The starting design is a 125-residue nanobody that finds no dependable position on its target, the polar-differentiation response regulator DivK from Sphingobacterium.

Target sequence: MNKKIFICEDNIHVLNAIMDVLSVTGAELIAELDSTRALERMLTIRPDVLICDIEMPIVSGSELIRLIRKSEILNNVFVLGISASHNGKEASMLAGANAFIEKPFDICDFMAALPF

Starting binder sequence: QVQLVESGGGSVQAGGSLRLSCAASGNTRRLVQVGWFRQGPGKEREGVASILLDDGSTYYTDSVKGRFTISQDNAKNTIYLQMNSLKPEDTAMYFCAGLRYTTSDYEYEELYQYWGRGTQVTVSS

Every structure, and every gain or loss in binding, is computed rather than measured. Residues are numbered sequentially along each chain, not by an antibody convention.

The Y101F variant shows far better predicted binding than the starting design. Removing one hydroxyl from CDR3, the binder's third variable loop, gives a well-defined complex in which F101 lies against target M19, L29 and A31. These residues form a nonpolar patch where a helix meets a strand. Phenylalanine probably suits it because the ring can be buried without taking a polar group out of water. Y101F is carried forward.

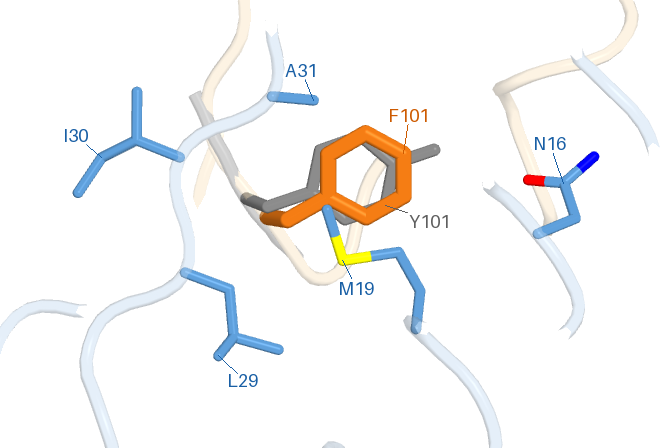
Binder Y101F beside target M19, L29 and A31, with the old side chain gray, the new one orange and target residues blue. Only one of the repeated predictions is pictured each time, with dashes for its possible hydrogen bonds; the description keeps to bonds found in a majority of the models.

With F101Y and D105H, the binder is expected to bind much less tightly than the best design so far. Binder D105, also in CDR3, had formed a salt bridge with target R37 and a hydrogen bond to the backbone of target L33. The variant gives up that negative charge, restores the hydroxyl at 101 and has no settled position. The return to tyrosine could explain the loss alone, so the effect of D105H is unclear.

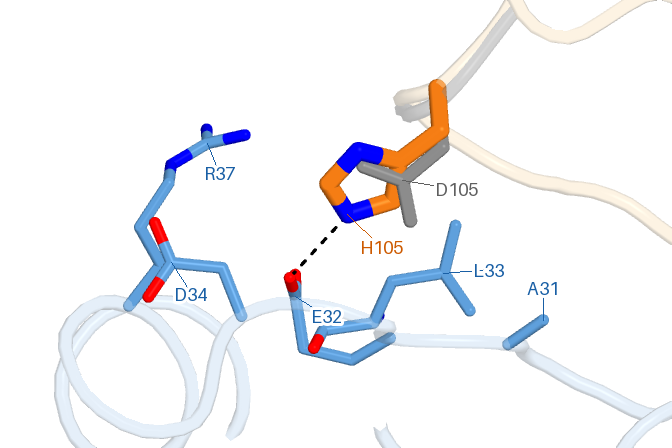
Binder D105H beside target E32, L33 and R37.

Here T102R, in CDR3, is examined. Predicted binding is greatly diminished by it. Binder T102 had paired its backbone with that of target L29 and A31 through hydrogen bonds, but with arginine no reliable complex emerges. Backbone contacts do not directly explain a side-chain preference, although the branched threonine may favor the extended shape that strand pairing needs.

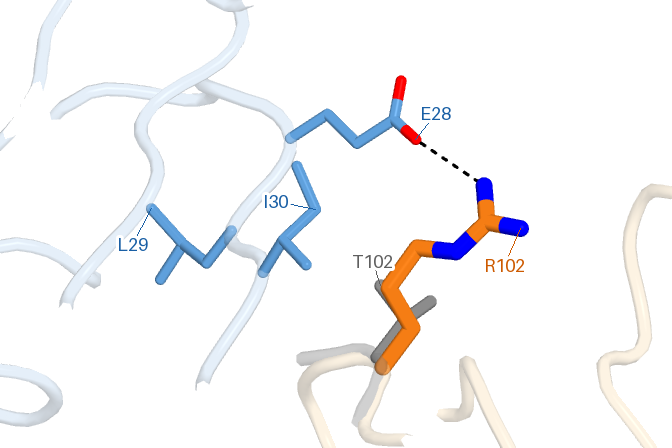
Binder T102R beside target E28, L29 and I30.

If F101Y and Y108I are introduced, the prediction for binding is severe impairment. In CDR3, Y108 had rested on target I12 and L33, a nonpolar surface separate from the patch under binder F101. With both rings altered, the binder's placement becomes uncertain. Isoleucine may be too short to span that surface, but tyrosine at 101 could again be sufficient cause.

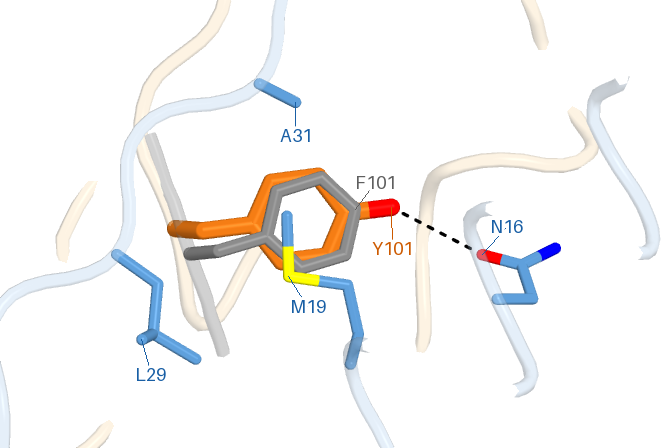
Binder F101Y beside target N16, M19, L29 and A31.

The variant with D105Y and Y108H shows much poorer predicted binding. It keeps F101 yet lacks a clear docking position, so that ring is not enough by itself. Tyrosine cannot replace the salt bridge to target R37, and histidine offers target I12 and L33 a smaller, more polar ring. Either substitution, or both, may be responsible.

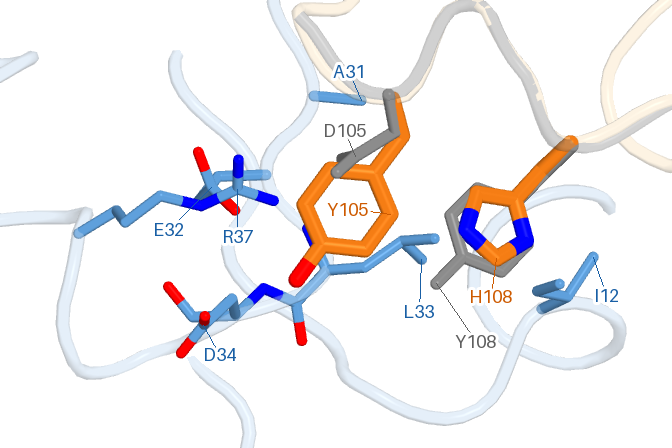
Binder D105Y and Y108H, laid onto the earlier design's pose, beside target I12, E32, L33 and R37.

With R100W and T102G, the binder is expected to bind far less tightly. R100, in CDR3, had formed a salt bridge with D20 on a target helix. Tryptophan trades that charge for bulk, while glycine makes the strand-pairing segment more flexible. The complex is no longer well defined, and the two effects cannot be separated.

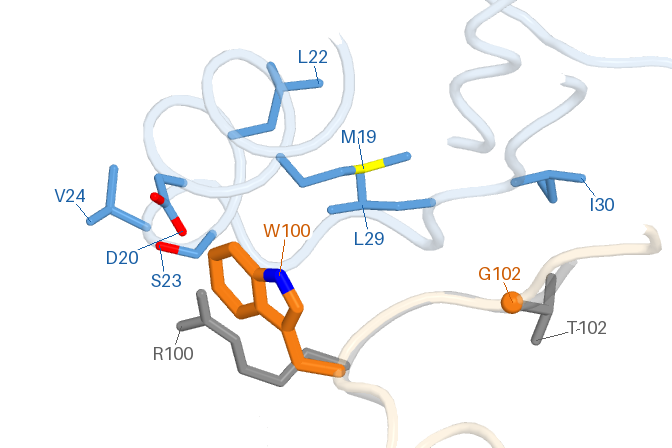
Binder R100W and T102G, overlaid on the earlier design's pose, beside target M19, D20, S23 and L29.

Here F101M and T102M are examined together. Modelled binding is sharply diminished by them. The original residues had covered the patch around target M19 and paired with the adjoining strand, whereas the variant has no dependable placement. Methionine is nonpolar but flexible, which suggests that this stretch needs a particular shape as well as hydrophobicity.

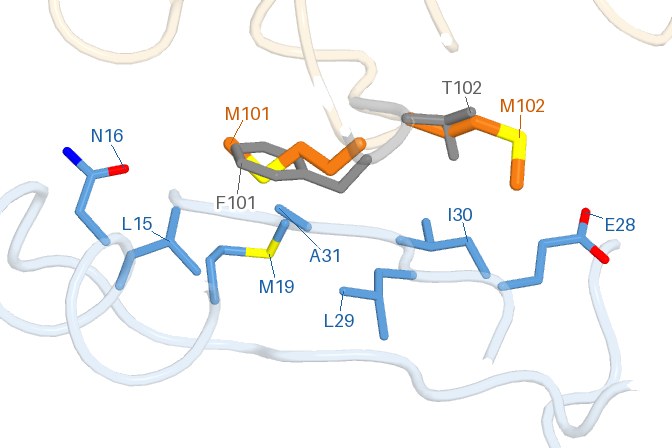
Binder F101M and T102M beside target M19, L29, I30 and A31.

If R100N and F101I are introduced, the computed verdict is a large loss of binding. Asparagine lacks the charge that paired with target D20, and isoleucine may cover target M19, L29 and A31 less well than a flat ring does. No trustworthy arrangement remains to distinguish these explanations. The best design so far still carries Y101F alone.

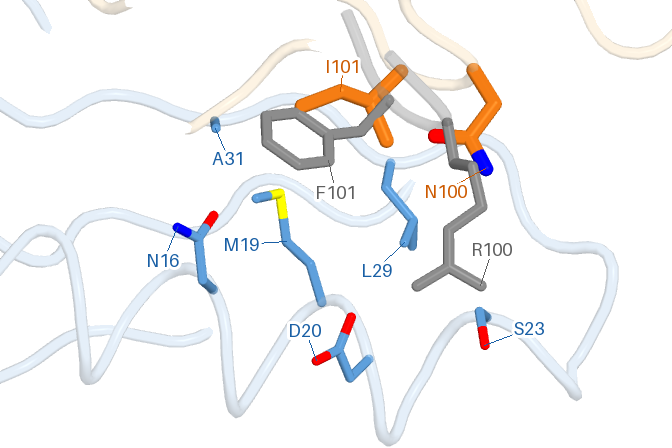
Binder R100N and F101I beside target M19, D20, L29 and A31.

The variant with S57T and R100H shows better predicted binding. Position 100 gives up its salt bridge with target D20, and the histidine instead rests against target M19. Binder T103 also gains contact with target A31. Position 57, in CDR2, has no consistent contact before or after, so R100H is the likelier cause, though it is not tested alone. A compact ring on the helix may be worth more than a salt bridge that competes with water. Both substitutions are carried forward.

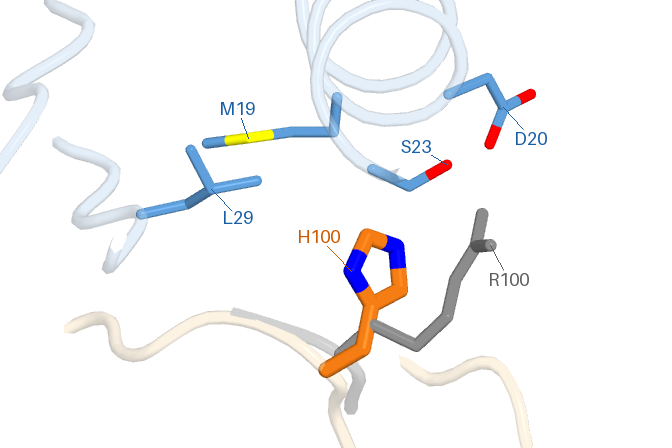
Binder R100H beside target M19, D20 and S23.

With F101I and S104Q, the binder is expected to bind much less tightly than this new best design. S104, in CDR3, had hydrogen-bonded to target E32 and lain against target R41, but the variant cannot be placed with any certainty. Every variant lacking F101 has fared poorly, which points toward the missing ring without yet clearing the glutamine.

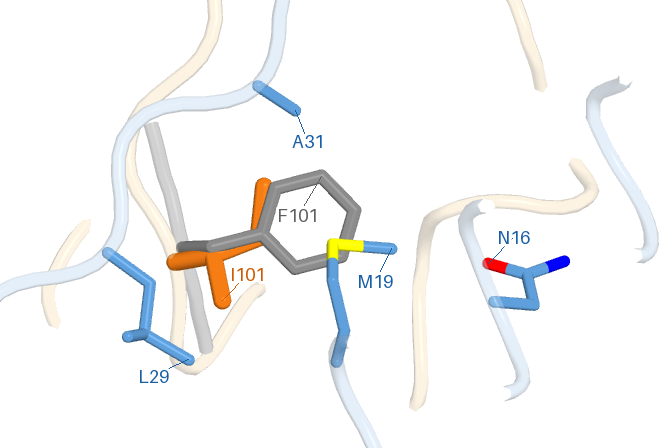
Binder F101I beside target M19, L29 and A31.

Here D54K and S104Q are examined. Predicted binding is enhanced by them. In CDR2, D54 had no lasting contact, whereas K54 forms a salt bridge with target E28. Binder Q104 stays against target R41 but lacks the hydrogen bond to target E32. Binder T103 loses its packing and hydrogen bond with target A31, and binder D105 loses its hydrogen bond to target L33. The new charge pair plausibly outweighs these losses, though neither substitution is isolated. Since glutamine is tolerated here, F101I probably caused the preceding decline. D54K and S104Q are both kept.

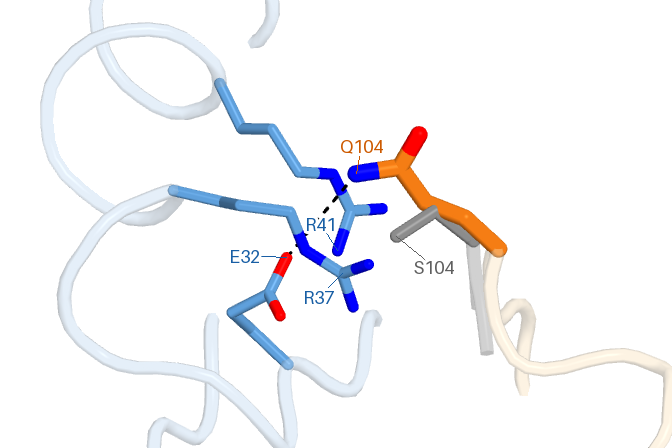
Binder S104Q beside target E32, R37 and R41.

If T103A is introduced, the prediction is a severe impairment of binding. In the best design so far, this CDR3 threonine only grazes target A31, yet with alanine the binder has no settled position. The contacts do not explain so large an effect. Threonine may help to hold the loop in shape.

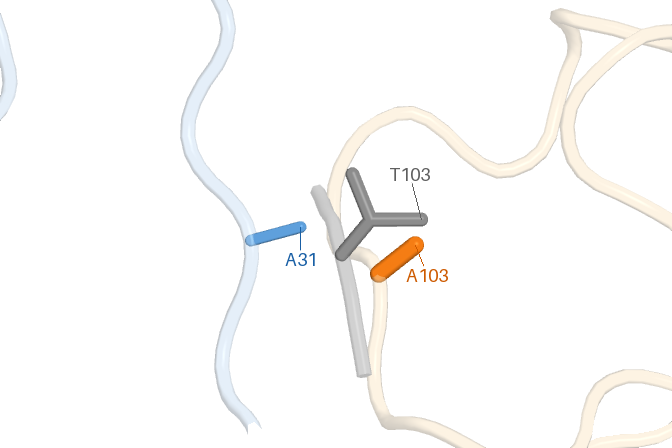
Binder T103A beside target A31.

The variant with Y108L and L111Q shows far poorer predicted binding. Both original CDR3 residues had leaned on target I12, with Y108 also reaching target L33. Losing the aromatic ring, bringing a polar amide to this nonpolar surface, or both could explain why no clear complex forms.

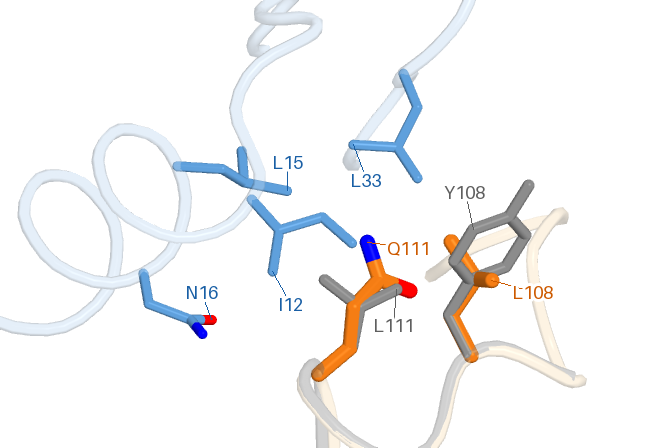
Binder Y108L and L111Q, laid onto the earlier design's pose, beside target I12, L15 and L33.

With T102I and D105H, the binder is expected to bind far less tightly. Isoleucine keeps threonine's branching at the strand-pairing position but lacks its hydroxyl. Histidine removes a negative charge near target E32, which might ease repulsion, but sacrifices the salt bridge to target R37. Any such relief seems insufficient, as the placement again becomes uncertain, and neither substitution can be singled out.

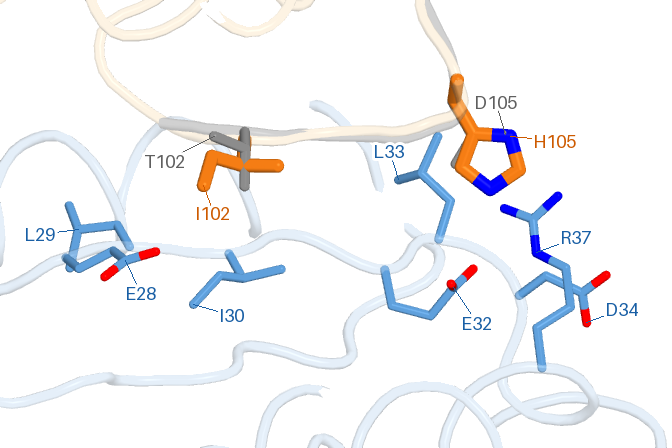
Binder T102I and D105H, overlaid on the earlier design's pose, beside target L29, E32, L33 and R37.

Here H100N and L111F are examined. Computed binding is greatly diminished by them. The binder still docks, with F111 reaching target L15 and L33 as well as the I12 that leucine touched, and binder T102 gains contact with target I30. However, where H100 had rested on target M19 and S23, asparagine only brushes S23. That lost packing may outweigh the gains, or the larger ring at 111 may strain the fit. Neither substitution is kept.

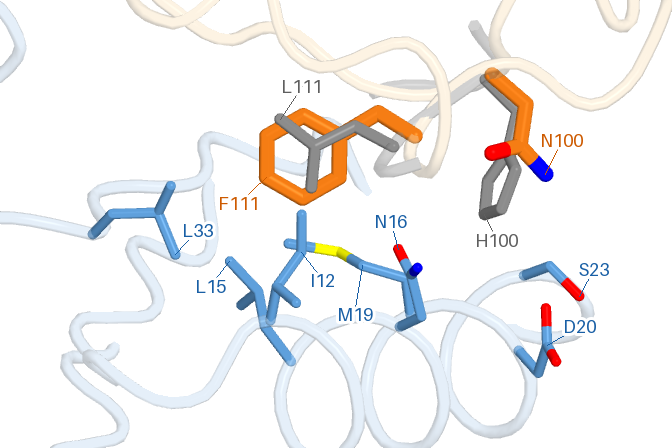
Binder H100N and L111F beside target I12, L15, M19, S23 and L33.

The best design overall carries D54K, S57T, R100H, Y101F and S104Q. It has a confidently modelled interface and is predicted to bind far better than the starting design.

Final binder sequence: QVQLVESGGGSVQAGGSLRLSCAASGNTRRLVQVGWFRQGPGKEREGVASILLKDGTTYYTDSVKGRFTISQDNAKNTIYLQMNSLKPEDTAMYFCAGLHFTTQDYEYEELYQYWGRGTQVTVSS

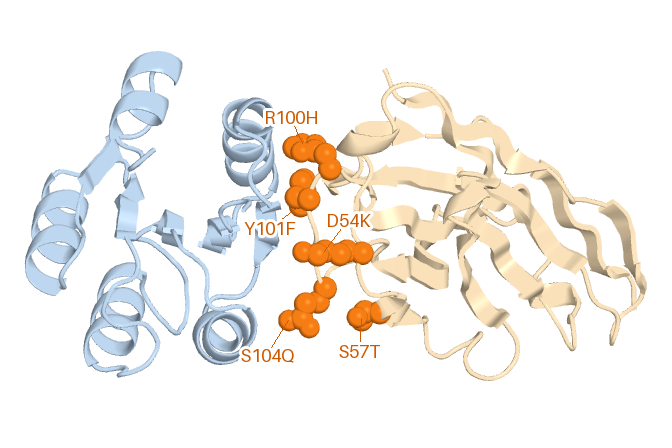
The final complex, with the target pale blue, the binder pale orange and side chains that differ from the start as orange spheres.

The predictions favor a binder that lays CDR3 along the target strand at L29 and A31 and covers the nonpolar surfaces nearby. The clearest preferences are phenylalanine at binder position 101, against target M19, L29 and A31, and threonines at 102 and 103. Evidence from paired substitutions also supports histidine at 100 against target M19 and S23, tyrosine at 108 and leucine at 111 over target I12, and two charge pairs: binder K54 with target E28, and binder D105 with target R37. Binder position 104 accepts serine or glutamine.

The predictions argue against tyrosine at 101, arginine at 102 and alanine at 103. Less directly, they discourage replacing the ring at 101 or 108 with an aliphatic side chain, removing the charge at 105, and placing an amide at 100 or 111.